The surface that the binder covered on its target, a STAS domain-containing protein from Jatrophihabitans, ran across several strands and the helices and loops beside them. The binder was a 65-residue minibinder, mutated by a script one step at a time, always starting from the running best. All structures and changes in binding were computed predictions, not measurements.

Target sequence: MAASAPHEHRPAEAVPFVGVEVATLSADHLRASLRVTGTVLPSSAPMLTSVLRTHLASGRRYLRVDLAAASVTDPEVIQTLVAARRSVSALGGMLVFDNAGPRVVDAIRRATLYVRADQLTSAS

Starting binder: MSWRDRLTPKQRRLVEALERNPRGLGMMGEVLLQQARRGTLFEDDLQQLIDQNPDRVRRYIRAAE

In silico complex, binder last:
Amino acid sequence: MAASAPHEHRPAEAVPFVGVEVATLSADHLRASLRVTGTVLPSSAPMLTSVLRTHLASGRRYLRVDLAAASVTDPEVIQTLVAARRSVSALGGMLVFDNAGPRVVDAIRRATLYVRADQLTSAS
Amino acid sequence: MSWRDRLTPKQRRLVEALERNPRGLGMMGEVLLQQARRGTLFEDDLQQLIDQNPDRVRRYIRAAE
Repeated sequence: MAASAPHEHRPAEAVPFVGVEVATLSADHLRASLRVTGTVLPSSAPMLTSVLRTHLASGRRYLRVDLAAASVTDPEVIQTLVAARRSVSALGGMLVFDNAGPRVVDAIRRATLYVRADQLTSAS
Repeated sequence: MSWRDRLTPKQRRLVEALERNPRGLGMMGEVLLQQARRGTLFEDDLQQLIDQNPDRVRRYIRAAE
């Protein structure tokens, strides 16, 4: 199978980015830095969590995800990100997001608080 | 308004301690301080550090004050 060839440039036609790409920018034995590009939907969020799971399986525990080129607005995606953070934290690590807009940061924060409050209430 | 305004008193003392002695809690402390500088720090991450290492965090805060 041939390696991917460079595409011919077509400046008059721009294909809208409709998918999600998750690229590993760097990794060592303990850390990985990723970039997400595109609009993350509930149907494509598993692509991100699959990449995270692969790094965790390799022993990495400190994961940085750059959202500068990503769009994250769907509440189900926010819940997926919160669940991913909890999973990494349960392993003694930390999952952090860079360049998330203030609405995304607030959404993750509020979703995290709801999970914590629910756990306390259900303990009795 | 800002994430600082929503911290508990202990979480706030921890952030202030990290600003004064950035290397005193190792890699996790340095990560948290960078997130604070970028405005993306979650109080949940501060609380994780506190919950996992309560005596170490208490001693660190007192030493930094």

Step 1 introduced p.Phe42Gly/p.Gln47Asn, and with these in place the binder was predicted to bind worse. The mutations removed an aromatic ring from a binder loop and shortened an amide side chain in helix 4. Neither this variant nor the start could be placed reliably on the target, so contacts offered no explanation.

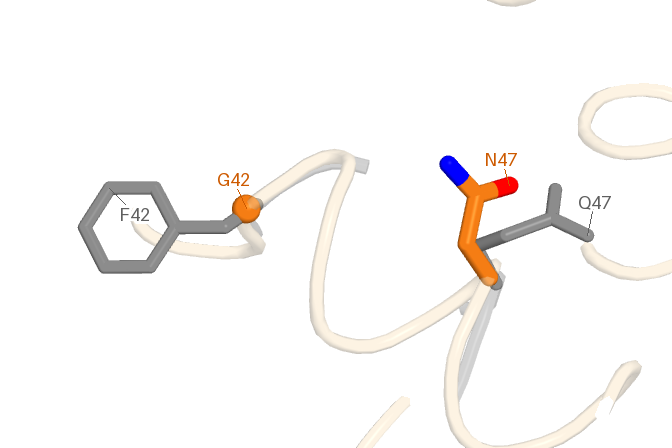
Close-up of p.Phe42Gly/p.Gln47Asn with the old binder laid onto the new pose, old side chains in gray and new in orange; target residues, otherwise blue, were too distant to draw. Throughout, dashed lines are the polar contacts of just the one model drawn; the text goes by what most predictions agree on, which may be fewer bonds.

Step 2, p.Gln35Ile/p.Phe42Tyr/p.Glu43Tyr, seemed to leave predicted affinity lower. Polar side chains in helices 3 and 4 became more hydrophobic, and the loop ring gained a hydroxyl. The binding pose remained uncertain, and the start stayed the running best.

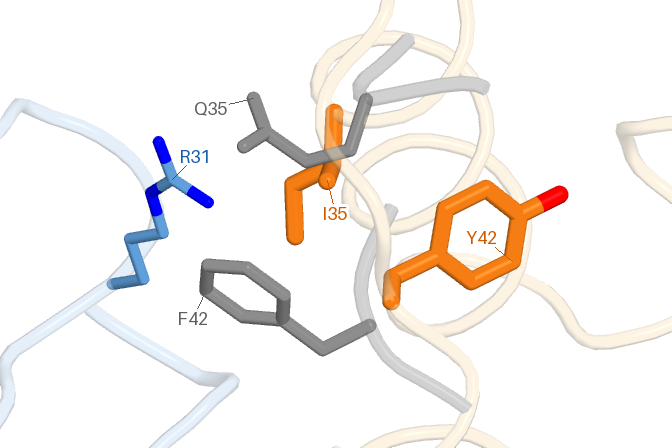
The mutations p.Gln35Ile/p.Phe42Tyr with target Arg31, the old binder laid onto the new pose.

In step 3, p.Met27Lys/p.Arg38Asp probably left the binder holding less tightly, according to the model. Helix 3 gained a positive charge at one position and had a charge reversed at another. Without a dependable pose, neither could be tied to a target partner.

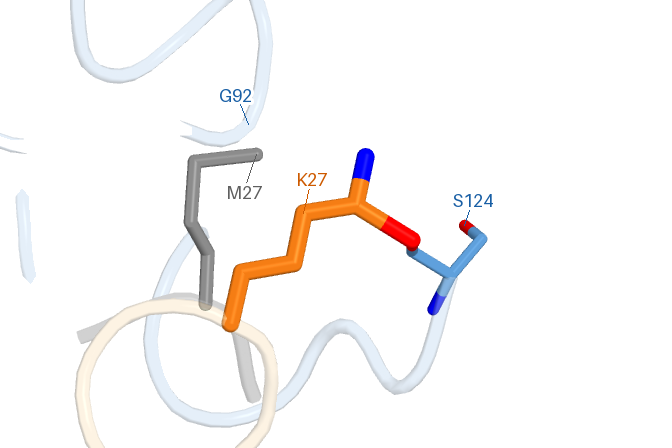
The mutation p.Met27Lys with target Gly92 and Ser124, the old binder laid onto the new pose.

With p.Met27His/p.Gln52Glu in place at step 4, the binder was expected to bind worse than the start. An imidazole entered helix 3 and a carboxylate entered helix 4, but again no trustworthy complex emerged to show why.

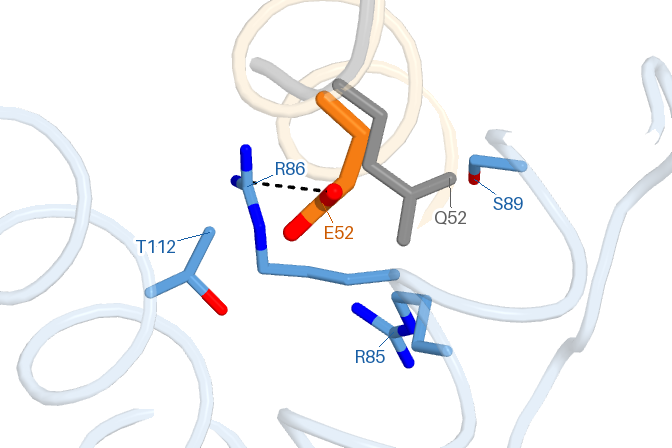
The mutation p.Gln52Glu with target Arg85, Arg86, Ser89 and Thr112, the old binder laid onto the new pose.

Step 5, p.Met27Glu/p.Val31Phe/p.Thr40Asn, appeared to raise computed affinity, and the binder now took a well-defined pose. In helix 3, Glu27 rested against target Leu30 and Tyr62 and formed a salt bridge with target Arg31, while Phe31 lay against target Tyr62 and Leu63. Binder Asn40, in the loop, only grazed target Phe97. The larger ring at position 31 may have anchored the helix to the strands, though this step could not separate the three mutations. All were carried forward.

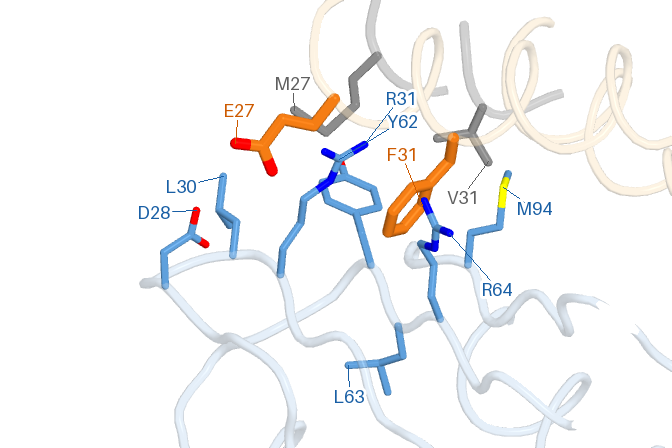
The mutations p.Met27Glu/p.Val31Phe among target residues including Leu30, Arg31, Tyr62 and Leu63.

Step 6, p.Glu27Pro, left the binder predicted to bind far more tightly. Pro27 gave up the salt bridge to target Arg31 but still met target Leu30 and Tyr62, and binder Gln35 gained a hydrogen bond to target Arg64. Proline's compact, nonpolar ring plausibly suited those hydrophobic neighbors better than a carboxylate, and its restricted backbone may have steadied helix 3. This became the running best.

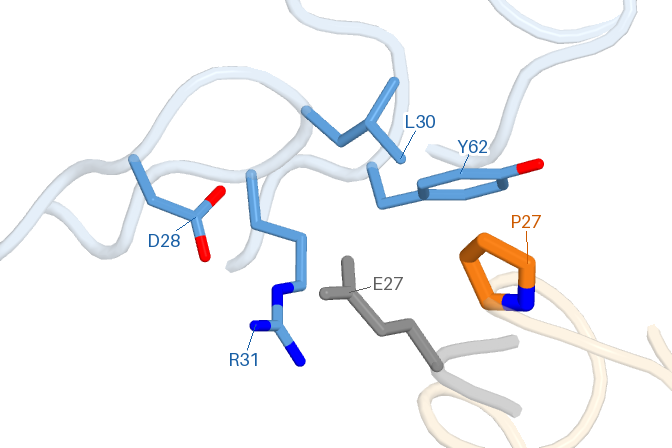
The mutation p.Glu27Pro with target Asp28, Leu30, Arg31 and Tyr62.

With p.Met28Tyr/p.Phe31His/p.Leu32Phe at step 7, modelled binding was far worse. In helix 3, Met28 had touched target Tyr62 and Met94, Leu32 had touched target Met94, and Phe31 had nestled among target Tyr62, Leu63, Arg64, Met94 and Val96. Afterward the binder had no reliable placement. Bulkier neighbors around a more polar ring may have spoiled a close hydrophobic fit.

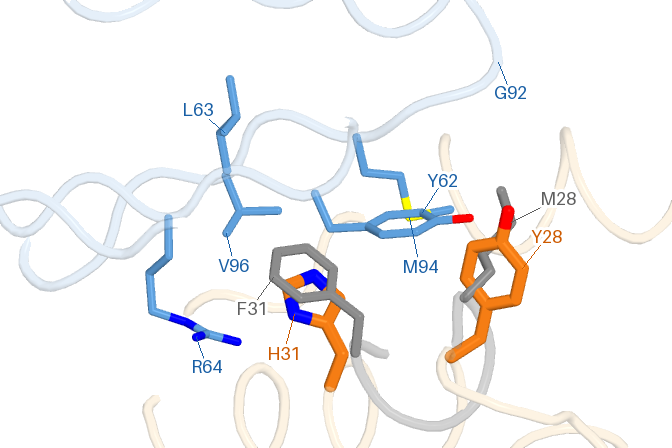
The mutations p.Met28Tyr/p.Phe31His laid onto the earlier pose, with target residues including Tyr62, Met94 and Val96.

Step 8, p.Phe42Gln, seemed to lower predicted affinity. From the binder's loop, Phe42 had leaned on Val105, Ile108 and Arg109 in a target helix, whereas glutamine found no lasting partner. Binder Gln34 and Gln35 also lost their hydrogen bonds to target Arg64, and binder Arg38 its salt bridge to target Asp98. New contacts, including a hydrogen bond from binder Gln48 to target Arg85, did not compensate. The ring likely both covered a hydrophobic patch and kept the neighboring interface aligned.

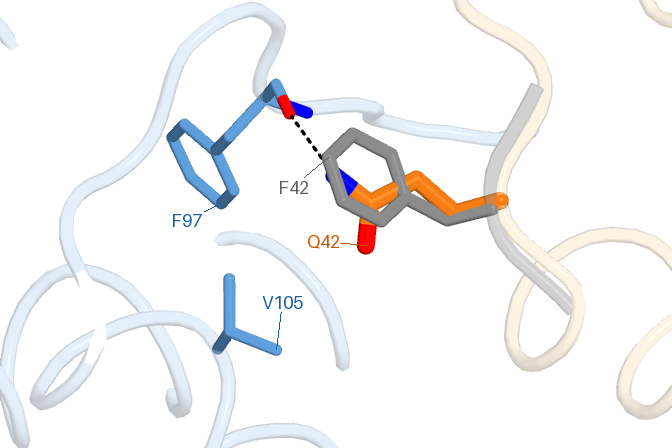
The mutation p.Phe42Gln with target Phe97 and Val105, the old binder laid onto the new pose.

In step 9, p.Phe31Tyr/p.Leu49Glu left the binder holding far less tightly in the prediction, and its pose became uncertain. Tyrosine added a hydroxyl where Phe31 had sat against the target's strands, and burying such a group without a partner is costly. Binder Leu49 had made no consistent target contact, but a charge there might have disturbed the packing of helix 4. Either mutation could have been responsible.

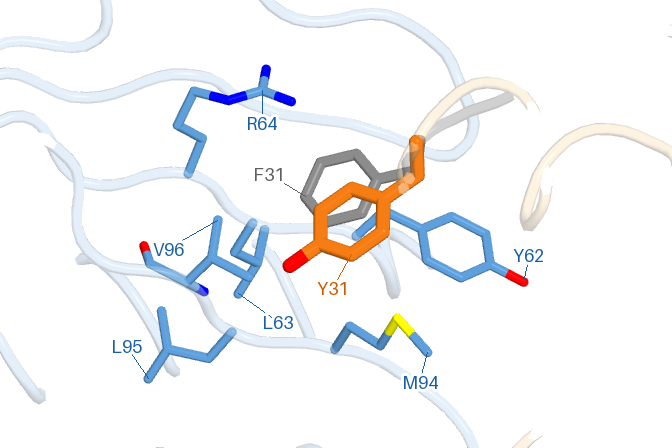
The mutation p.Phe31Tyr laid onto the earlier pose, with target Tyr62, Leu63, Arg64, Met94, Leu95 and Val96.

With p.Leu33Ala alone at step 10, the binder was expected to bind far worse. Neither side chain at this helix 3 position steadily touched the target. Even so, binder Met28 came away from target Met94, and binder Gln34 and Gln35 lost their hydrogen bonds to target Arg64. Leucine presumably braced the helix from within the binder, a reminder that residues outside an interface can shape it.

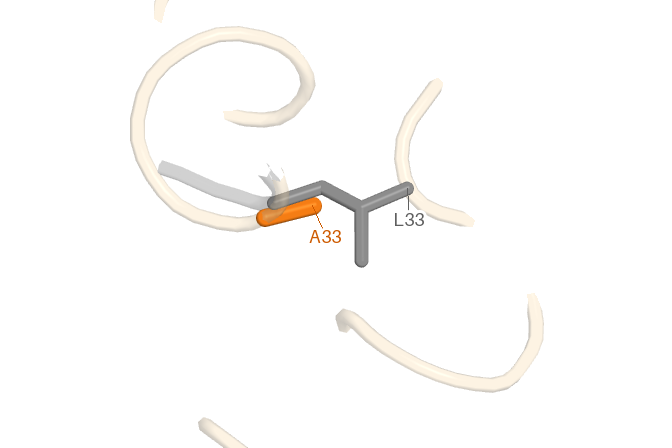
The mutation p.Leu33Ala, with no target residue near enough to draw.

Step 11, p.Phe31Val/p.Asp44Glu, appeared to leave computed affinity much lower. Of the ring's former target partners, Val31 reached only Arg64. In helix 4, Glu44 still touched target Thr112 but traded the hydrogen bond to it for a salt bridge with target Arg85. Despite some new contacts elsewhere, binder Pro27 left target Leu30, and binder Gln34 and Gln35 no longer bonded to target Arg64. Valine was probably too small for the site, although its effect was not isolated.

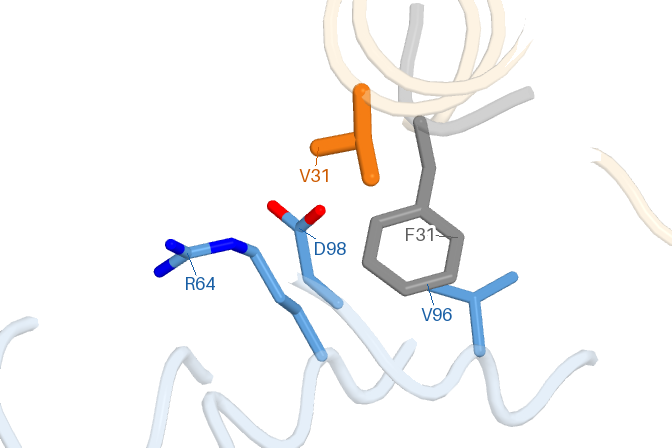
The mutation p.Phe31Val with target Arg64, Val96 and Asp98, the old binder laid onto the new pose.

In step 12, p.Lys10Glu/p.Gln52Lys probably tightened binding, by the model's estimate. Position 10, in helix 2, had no stable target contact before or after, and position 52, in helix 4, merely lost a glancing touch on target Gly92. The contacts did not explain the gain. This variant replaced the step 6 design as the running best.

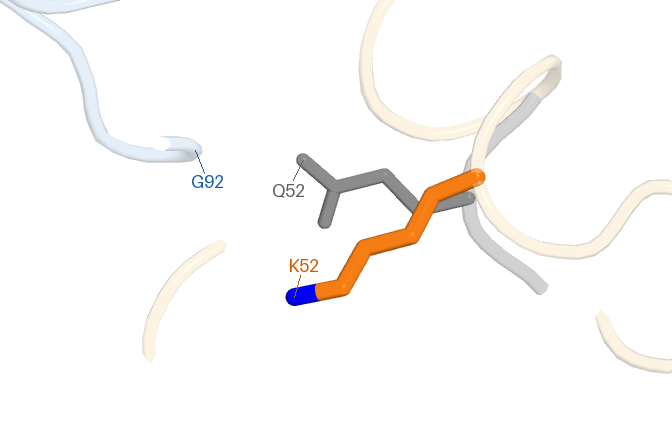
The mutation p.Gln52Lys with target Gly92.

With p.Phe31Leu in place at step 13, predicted binding was worse. Leucine still reached target Met94 and Val96, but not Tyr62, Leu63 or Arg64. Binder Pro27 also parted from target Leu30, and binder Gln35 lost its hydrogen bond to target Arg64, while new contacts formed at target Gly92 and Gly93. This single mutation suggested that hydrophobicity alone was insufficient, and that the broad, flat ring was needed to span the site.

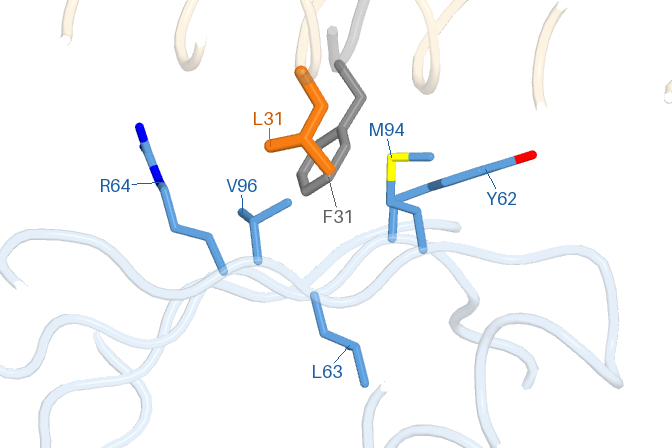
The mutation p.Phe31Leu with target Tyr62, Leu63, Arg64, Met94 and Val96.

Step 14, p.Trp3Tyr/p.Phe42Gln/p.Arg58Glu, seemed to reduce modelled affinity. Positions 3 and 58, in helices 1 and 5, had no regular contact with the target, and Gln42 only brushed target Val105 and Arg109. Binder Gln34 and Gln35 lost their hydrogen bonds to target Arg64, and Gln35 also its bond to target Asp98. The resemblance to step 8 pointed toward the missing ring.

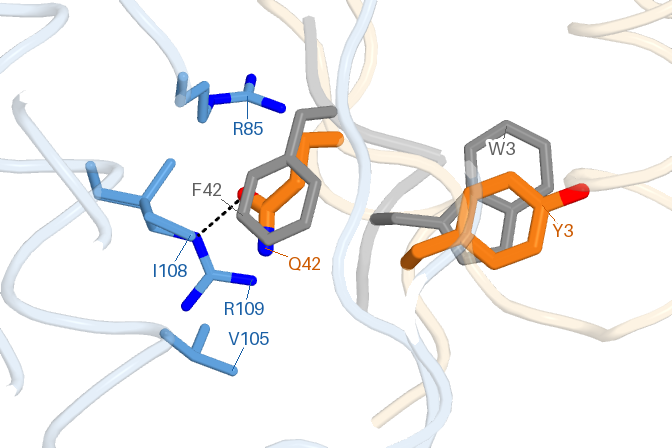
The mutations p.Trp3Tyr/p.Phe42Gln with target Arg85, Val105, Ile108 and Arg109.

In step 15, p.Phe42Gln/p.Lys52Gln/p.Asp55Glu left the binder predicted to hold far less tightly. Gln42 again skimmed target Val105 and Arg109, and the same hydrogen bonds disappeared. The restored Gln52 lightly touched target Gly92, while position 55 in helix 5 remained without a steady partner. Undoing part of step 12 might have deepened the loss, but the contacts did not account for its size.

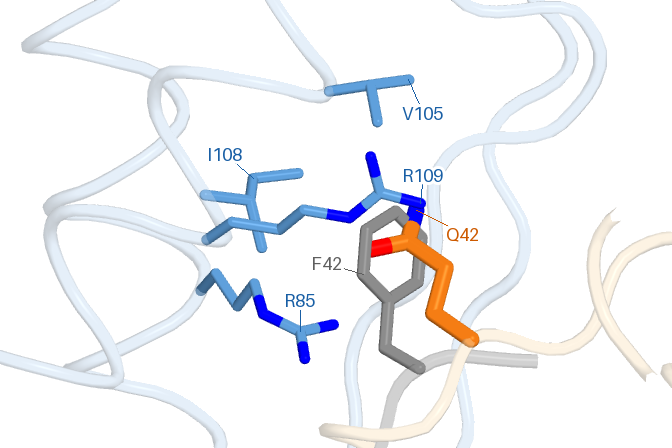
The mutation p.Phe42Gln with target Arg85, Val105, Ile108 and Arg109.

With p.Leu41Ile/p.Phe42Gln at step 16, computed binding was far worse. Gln42 made only faint contact with target Val105, Ile108 and Arg109. Binder Arg6 left target Arg109, and the bonds from binder Gln34 and Gln35 to target Arg64 vanished, although binder Asp44 gained a salt bridge to target Arg85. Position 41 did not engage the target in either form, but isoleucine, which branches next to the backbone, may have further unsettled the loop.

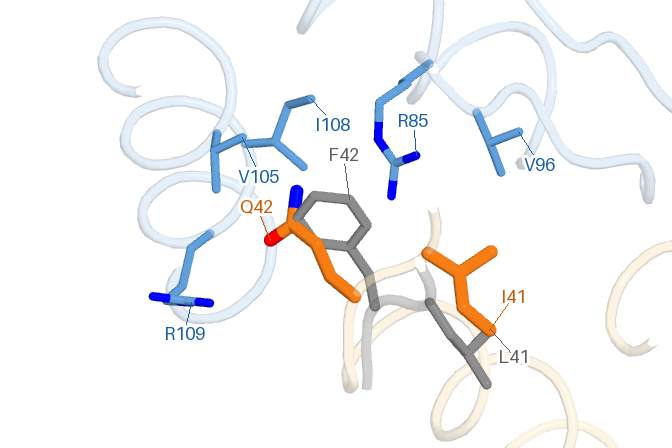
The mutations p.Leu41Ile/p.Phe42Gln with target Arg85, Val96, Val105, Ile108 and Arg109.

The overall best was the step 12 design, which differed from the start by p.Lys10Glu/p.Met27Pro/p.Val31Phe/p.Thr40Asn/p.Gln52Lys. It was predicted to bind far better than the start, through a confidently modelled interface.

Final binder: MSWRDRLTPEQRRLVEALERNPRGLGPMGEFLLQQARRGNLFEDDLQQLIDKNPDRVRRYIRAAE

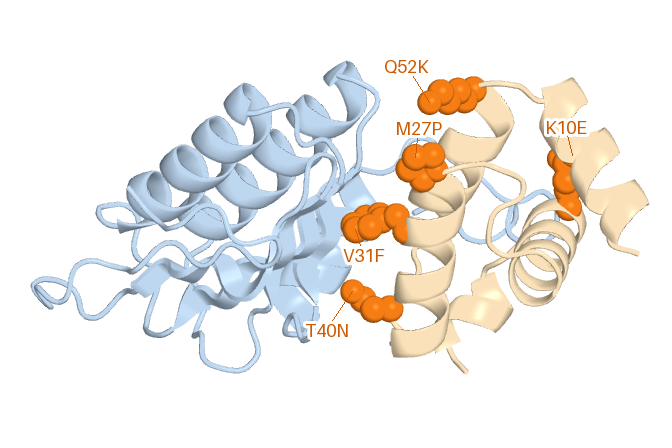
The whole final complex, with the target pale blue, the binder pale orange and side chains that differ from the start as orange spheres.

Against this target, the predictions favored two hydrophobic anchors. Binder Phe31 covered the target's strands around Tyr62, Met94 and Val96, flanked by binder Met28, Leu32 and Pro27, the last much preferred to glutamate despite the lost salt bridge. Binder Phe42 covered the target helix at Val105, Ile108 and Arg109.

Between the anchors, the favored design offered polar side chains, Gln34, Gln35, Arg38 and Asn40, to target Arg64 and Asp98. The bond from binder Gln35 to target Arg64 appeared with proline and was missing from every later, weaker variant that kept a defined pose. In helix 4, binder Glu43 and Asp45 paired with target Arg109 and Arg85, and binder Asp44 and Gln48 bonded to target Thr112 and Ser89, although none of these polar positions was tested alone.

The predictions also favored keeping Leu33 behind the interface and, for unexplained reasons, the pair Glu10 and Lys52. They argued against glutamine at binder position 42, alanine at 33 and leucine at 31 and, less certainly because other mutations came along, against valine, histidine or tyrosine at 31.